# Fitting a minibinder to a fungal ubiquitin-like domain

The binder covers a patch where a strand of the target runs beside a helix, offering an exposed backbone edge, some hydrophobic side chains and several lysines. The target is a ubiquitin-like domain-containing protein from Sclerotiniaceae, and the binder is a 72-residue miniprotein. All structures here are predictions, and every verdict on binding is computed from them rather than measured.

Target sequence: MRSSSRGPETPTPASRESKPEPGTGNDIGANSDKPKTIPIKVVDQQGTEITFKIKRNKPLQKIIDAYCSHKEIRDQKMVRFTFDGDRVQTNDTADSLEMDEEGRIDVFFEQQGGGLDN

Starting binder: QNPGSEPLIVIPLTRAEFAAVGGDVEAFVERRLERVDRMATEPNYEVIPPIAPGIPEAAVDEFLRRVEERRQ

In silico complex, binder last:
């Protein structure tokens, strides 16, 4: 007597079908949707601080654009943004400047004084 | 406009806006997201908010999380 059986398992027969396939896997580890986000504080000459959070591999130019939009600076040549005393370049990122867990950018307005020197 | 060709939406997270809802994080986030929705003219935009000192990090993080959810 083997009545201990069952119900069987029905698990499943059909599970074989979904072979994922081949193919496309994630191709390249260039999937950059996971870079870490870092807070970066932008400080002006008056000491006013505005923080932005940005992925470490995204160009800091986006912070510059957002800052200028927020402060209504229409001509970005009127301002200079520096990290550790060096001007932030167009393709710099938090990673390329080797920022640690947070960053600081100083902003200076080039048209200081407005007056001519003569 | 950035080279990624996504419009940049700048929505400040300020203490005045936070105080306007009595420090209610959910109301704050929701009002800021409404502003994103009004400014977005295309579906592929990027939001980079200027964050004033004193805004709770939980409010900032929730705002950014929900922006990302809208972009998905």
């Amino acid at each position: 007597m083997r009545s201990s059986s069952r119900g069987p398992e029905t698990p499943t027969p059909a599970s074989r079908e979904s072979k994922p396939e081949p193919g496309t896997g994630n191709d390249i580890g260039a999937n950059s949707d996971k870079p870490k986000t870092i807070p970066i504080k932008v400080v002006d000459q008056q000491g006013t601080e505005i923080t932005f959070k940005i992925k470490r591999n995204k160009p800091l130019q986006k912070i510059i654009d957002a800052y200028c939009s927020h402060k209504e600076i229409r001509d970005q040549k009127m301002v200079r943004f520096t990290f550790d005393g060096d001007r932030v370049q167009t393709n710099d990122t938090a990673d390329s400047l080797e920022m640690d867990e947070e960053g600081r950018i100083d902003v200076f307005f080039e048209q200081q004084g407005g007056g001519l020197d003569n | 406009q950035n080279p990624g060709s996504e419009p940049l939406i700048v929505i400040p997270l300020t203490r005045a806006e936070f105080a306007a809802v009595g420090g209610d994080v959910e109301a704050f986030v929701e009002r800021r997201l409404e502003r994103v929705d009004r400014m977005a003219t295309e579906p592929n935009y990027e939001v980079i908010p200027p964050i004033a000192p004193g805004i709770p990090e939980a409010a900032v993080d929730e705002f950014l999380r929900r922006v990302e959810e809208r972009r998905q």

Loops of the starting binder lie across the target's helix and strand, while its third helix meets the target's Lys53. Each trial applies a few swaps, always in the binder, to the running best.

## The loops across strand and helix

What happens with p.Pro12Gln and p.Ile51Ala? Binder Pro12 rests on target His70, while binder Ile51 touches target Thr51 and shares a backbone hydrogen bond with it. The variant ranks far worse and is dropped. The model cannot place it reliably. Alanine could still make the backbone bond, so lost side-chain packing or a more flexible loop is the likelier cause.

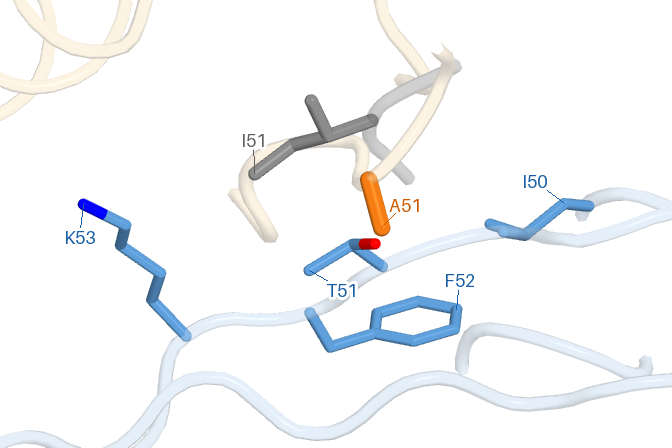
The p.Ile51Ala swap laid onto the earlier pose, with the old side chain gray, the new one orange, and target Ile50, Thr51, Phe52 and Lys53 blue. The close-ups each come from a single predicted structure, whose polar contacts are dashed; only those that persist from model to model count as bonds in the text.

How does the design respond to p.Gln1Ser and p.Ile48Tyr? Binder Gln1 has no lasting contact, whereas Ile48 lies against target Phe52, Lys62 and Ala66, between strand and helix. Predicted affinity is higher, and both swaps enter the running best. The new Tyr48 meets target Ile54 and Lys62, and its ring may suit the long hydrocarbon stem of that lysine. Since binder Ser1 stays free, tyrosine is the likelier contributor, though this trial does not isolate it.

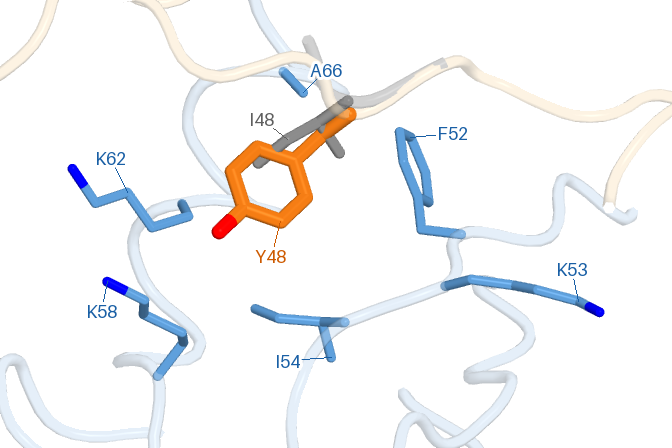
The p.Ile48Tyr swap among target Phe52, Ile54, Lys62 and Ala66.

What comes of combining p.Pro12Val, p.Tyr48Val and p.Glu68Ile? The proline touches target His70, the tyrosine touches target Ile54 and Lys62, and the glutamate, in the binder's third helix, has no regular partner. This design is far less likely to bind, by the model, and is set aside. No dependable pose emerges. Valine may be too short to replace tyrosine, and it lacks proline's backbone restraint.

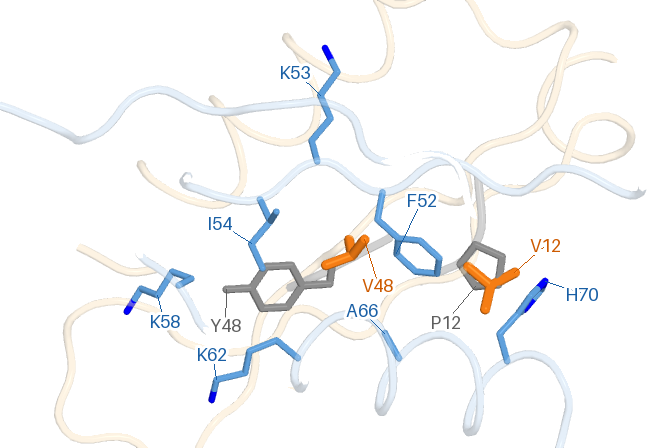
The p.Tyr48Val and p.Pro12Val swaps on the earlier pose, near target Ile54, Lys62 and His70.

Do p.Leu8Ile and p.Ile51Leu, which exchange isomers, matter? Binder Leu8 leans on Asp65 and Ala66 of the target helix, and binder Ile51 pairs with target Thr51. The swaps are predicted to diminish binding sharply and are not kept. Ile8 now touches target Lys62 and Asp65, while Leu51 keeps the backbone bond and adds target Lys53. These modest shifts do not explain so large a fall, although branching may affect loop shape.

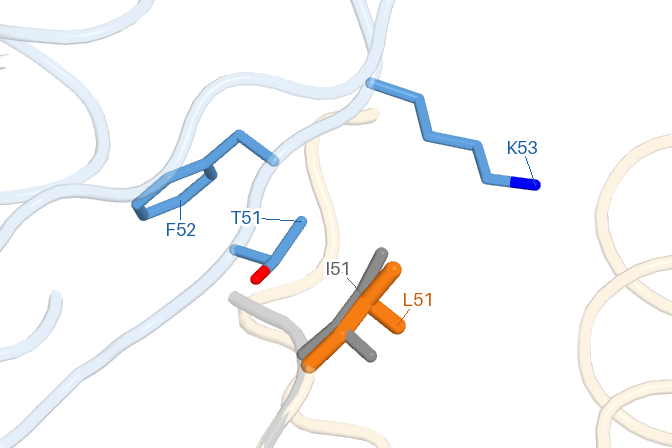
The p.Ile51Leu swap beside target Thr51, Phe52 and Lys53.

What do the aromatic swaps p.Pro49Phe and p.Leu64Trp bring? Binder Pro49 grazes target Thr51 and Phe52, and Leu64, in the binder's third helix, rests on target Lys53. The result ranks worse, so the running best stands. The phenylalanine remains peripheral, the tryptophan reaches target Thr37 as well as Lys53, and binder Tyr48 gains target Ala66. However, binder Glu57 loses its salt bridge to target Lys53, which may outweigh the added packing.

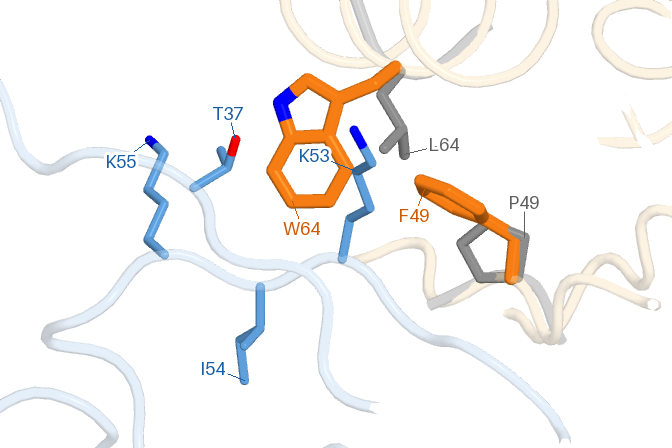
The p.Leu64Trp and p.Pro49Phe swaps with target Thr37 and Lys53, the old binder laid onto the new pose.

Where do p.Leu8Glu and p.Tyr48Pro lead? The leucine covers target Asp65 and Ala66, and the tyrosine covers target Ile54 and Lys62. The variant is expected to be a much weaker binder and is discarded. Its placement is uncertain, but glutamate could be repelled by target Asp65, and proline both removes the aromatic ring and constrains the backbone.

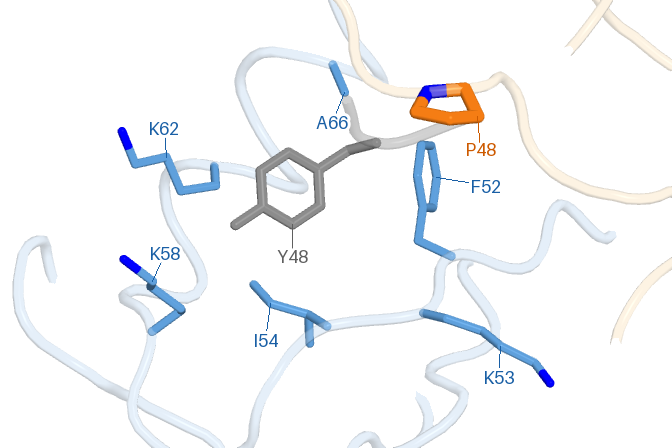
The p.Tyr48Pro swap on the earlier pose, facing target Phe52, Ile54 and Lys62.

## The target's lysines

What is the effect of adding positive charge through p.Glu46Lys and p.Pro53Lys? Binder Glu46 forms a salt bridge from its loop to target Lys62, and binder Pro53 just brushes target Glu49. Predicted affinity is far lower, and neither swap stays. The model settles on no clear arrangement. A lysine facing target Lys62 would plausibly turn attraction into repulsion, though losing the proline may also count.

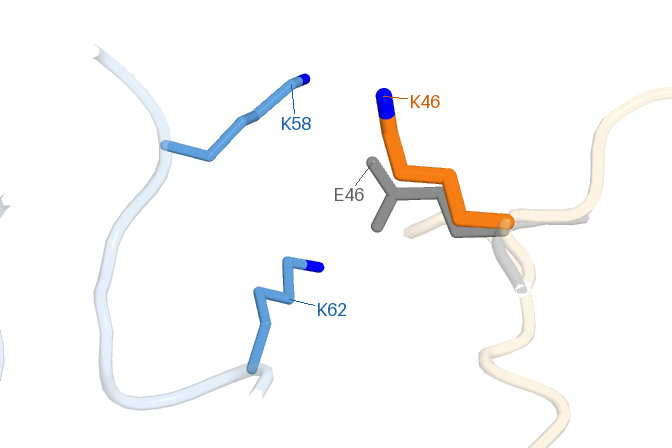
The p.Glu46Lys swap on the earlier pose, near target Lys58 and Lys62.

How does the third helix take p.Asp61Ala and p.Leu64Ala? Both original residues engage target Lys53, the aspartate through a salt bridge and the leucine through packing. The pair ranks far worse and is left behind. There is no trustworthy complex to inspect. Alanines would probably leave both the charged tip and the stem of that lysine less well held, but their separate costs are unknown.

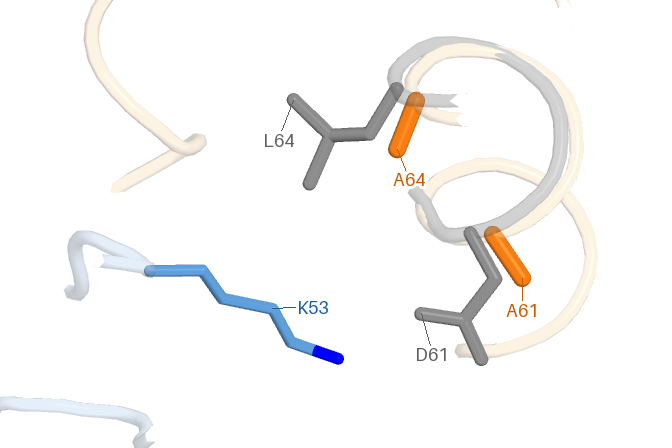
The p.Asp61Ala and p.Leu64Ala swaps on the earlier pose, around target Lys53.

What follows from the small polar residues of p.Val10Ser and p.Glu46Thr? In the running best, binder Val10 sits against target Ala66 and His70, and binder Glu46 pairs with target Lys62. By the model, this variant is much less likely to bind, so it goes no further. Its pose is unresolved. Losing a hydrophobic contact, a charge pair or both could loosen the hold on the target helix.

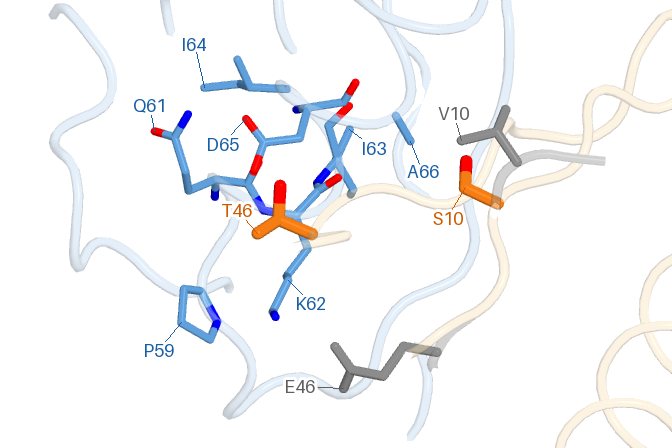
The p.Val10Ser and p.Glu46Thr swaps on the earlier pose, along target Lys62, Asp65 and Ala66.

## The rim and the strand edge

What do p.Glu6Pro, p.Ala16Glu and p.Arg71Lys do together? Binder Glu6, in the opening loop, only skims target Lys62, while Ala16 and Arg71, in the binder's first and third helices, have no stable target contact. The trio is predicted to boost binding and joins the running best. None of the new residues steadily touches the target, so contacts do not explain the gain. A stiffer loop is one possibility.

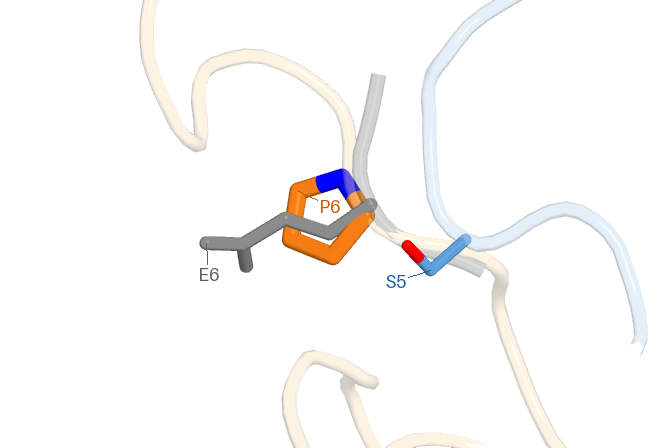
The p.Glu6Pro swap with target Ser5, the old binder laid onto the new pose.

How do p.Pro50Asn and p.Ile51Gln fare at the strand edge? Binder Pro50 nestles against target Phe52 and His70, and its neighbor Ile51 bonds to the backbone of target Thr51. A far weaker binder is expected, and the swaps are dropped. The model finds no convincing placement. Flexible polar residues may cover this surface poorly and fail to hold the backbone in line for pairing.

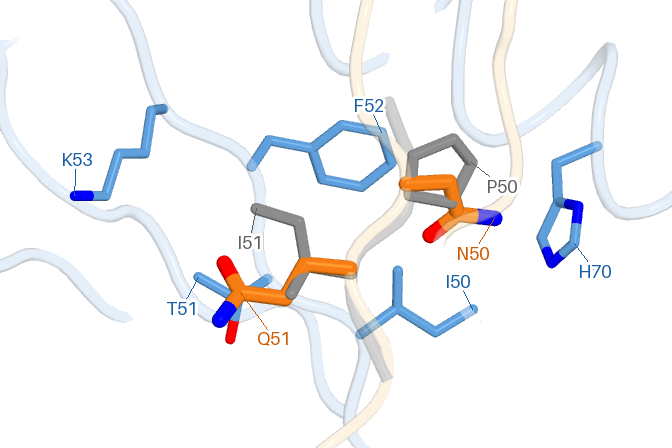
The p.Pro50Asn and p.Ile51Gln swaps on the earlier pose, by target Thr51, Phe52 and His70.

What changes with p.Asn2Arg and p.Pro6Ser near the binder's amino terminus? Neither old residue keeps contact with the target. Predicted affinity is about the same, and the running best is retained. The arginine forms a salt bridge with target Asp65, while the serine stays free. An exposed charge pair on a mobile tail may be worth little, or losing the proline may offset it.

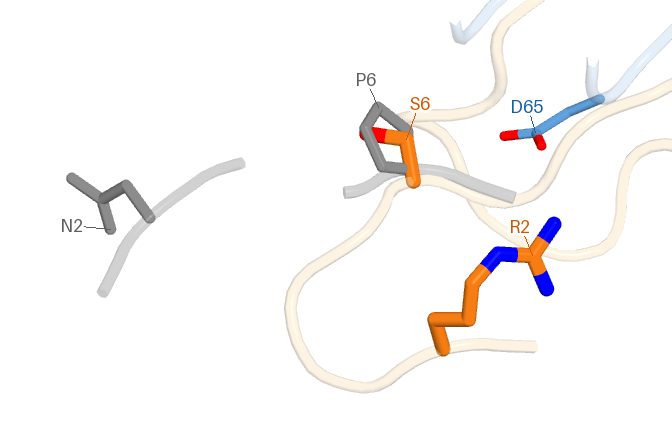
The p.Asn2Arg and p.Pro6Ser swaps with target Asp65, the old binder laid onto the new pose.

## The strand-helix seam and target Lys53

What results from p.Tyr48His with p.Glu57Arg? The tyrosine lies on target Ile54 and Lys62, and the glutamate reaches from the third helix to form a salt bridge with target Lys53. The design ranks far worse and is not carried forward. Without a reliable pose, the cause is open: arginine may repel the lysine, and histidine offers a smaller, more polar ring.

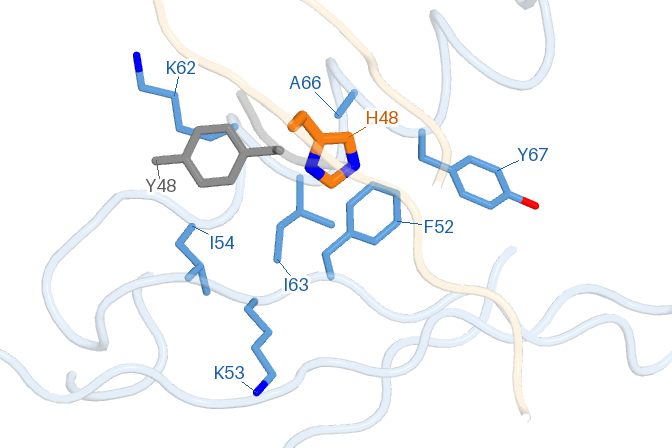
The p.Tyr48His swap on the earlier pose, among target Phe52, Ile54, Lys62 and Ala66.

How does the model treat p.Asn44His and p.Tyr48Glu? Binder Asn44 is a loop residue with no steady partner, while Tyr48 spans target Ile54 and Lys62. The swaps are predicted to diminish binding greatly and are abandoned. No well-defined complex forms in the model. Glutamate might in principle pair with the lysine, but the result suggests that this seam needs hydrophobic cover more than another charge.

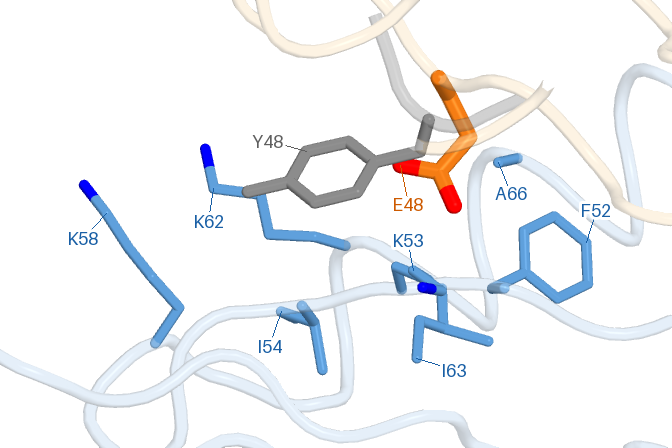
The p.Tyr48Glu swap on the earlier pose, near target Ile54, Lys58 and Lys62.

What about p.Ile9Leu together with p.Asp61Asn? Binder Ile9, in the opening loop, makes no sustained contact, and binder Asp61 has a salt bridge to target Lys53. This variant is expected to be a stronger binder and becomes the running best. The asparagine hydrogen-bonds to the same lysine, the leucine stays off the target, and binder Val10 loses target Ala66. A neutral partner may suffice because binder Glu57 still supplies a charge, though either swap could account for the gain.

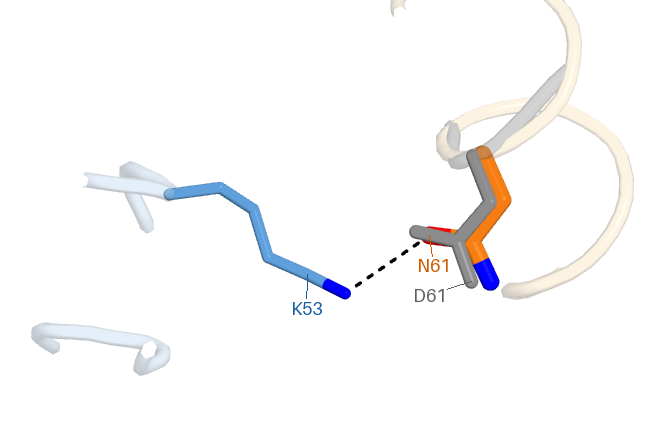
The p.Asp61Asn swap beside target Lys53.

Where do p.Glu46Ser and p.Tyr48Trp leave the design? Both old residues touch target Lys62, with the glutamate adding a salt bridge and the tyrosine also reaching target Ile54. Predicted affinity is much lower, so nothing is adopted. The binder's position is too uncertain to read. Tryptophan may be too bulky here, but the missing charge pair could equally be responsible.

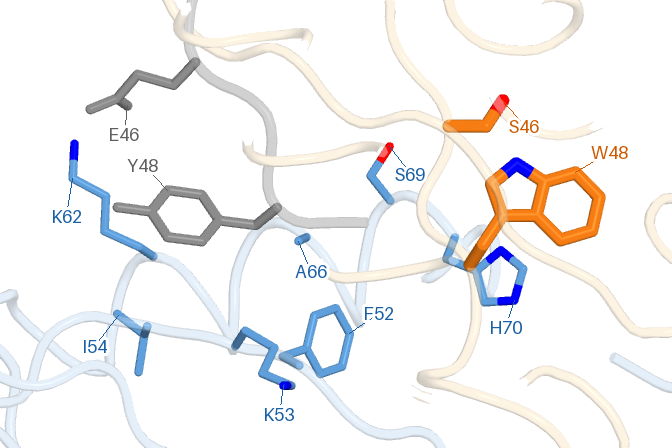
The p.Tyr48Trp and p.Glu46Ser swaps on the earlier pose, with target Phe52, Ile54, Lys62 and Ala66.

What happens when p.Leu9Ile and p.Tyr48Ile restore two starting residues? The leucine has no steady target contact, and the tyrosine rests on target Ile54 and Lys62. The variant ranks worse and is set aside. Ile48 returns to target Phe52, Lys62 and Ala66, while binder Val10 trades target His70 for Ala66. This fits the earlier hint that tyrosine suits the seam better, although position 9 changes too.

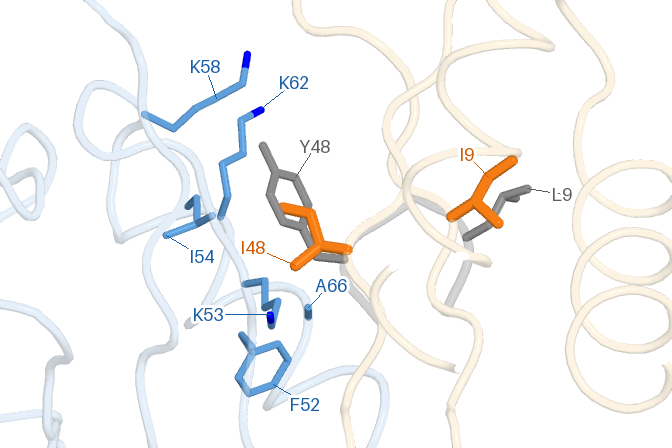
The p.Tyr48Ile and p.Leu9Ile swaps with target Phe52, Ile54, Lys62 and Ala66.

How much difference do p.Tyr48Phe and p.Leu64Ile make? The tyrosine contacts target Ile54 and Lys62, and the leucine lies along target Lys53. The design is far less likely to bind, by the model, and the running best holds. Phenylalanine touches target Phe52, Ile54, Lys62, Ile63 and Ala66, and binder Val10 regains target Ala66, yet the isoleucine scarcely reaches target Lys53. The lost hydroxyl or the looser hold on that lysine may outweigh the broader packing.

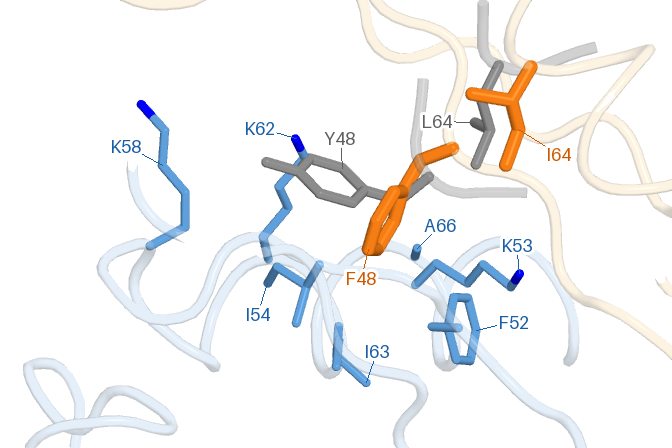
The p.Tyr48Phe and p.Leu64Ile swaps among target Phe52, Lys53, Ile54, Lys62 and Ile63.

## The whole interface

The overall best design carries p.Gln1Ser, p.Glu6Pro, p.Ile9Leu, p.Ala16Glu, p.Ile48Tyr, p.Asp61Asn and p.Arg71Lys. It ranks far better than the start, and its interface is predicted with confidence.

Final binder: SNPGSPPLLVIPLTREEFAAVGGDVEAFVERRLERVDRMATEPNYEVYPPIAPGIPEAAVNEFLRRVEERKQ

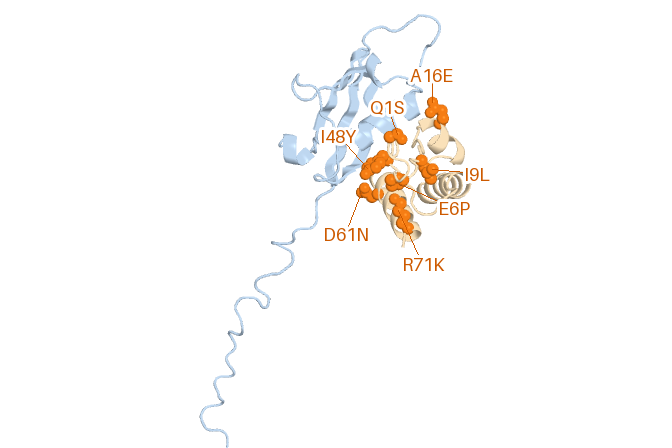
The final complex, with the target pale blue, the binder pale orange and side chains that differ from the start as orange spheres.

Along the target helix, the predictions favor hydrophobic loop residues: binder Leu8 on target Asp65 and Ala66, and binder Val10 and Pro12 on target His70. At the seam, they favor tyrosine at binder position 48, lying on target Ile54 and Lys62, with an acidic residue at binder position 46 to pair with that lysine. At the strand edge, they favor the binder's rigid Pro50 against target Phe52 and His70, followed by its beta-branched Ile51, whose backbone pairs with target Thr51.

Target Lys53 appears best served by a mixed cradle from the binder's third helix, with Glu57 supplying charge, Asn61 a hydrogen bond, and Val60 and Leu64 hydrophobic cover. Because the swaps come in groups, these preferences remain inferences. Taken together, the predictions argue against placing positive charge opposite the target's lysines, shrinking the hydrophobic contacts or making them polar, and assuming that an isomer or a more widely touching ring will serve as well.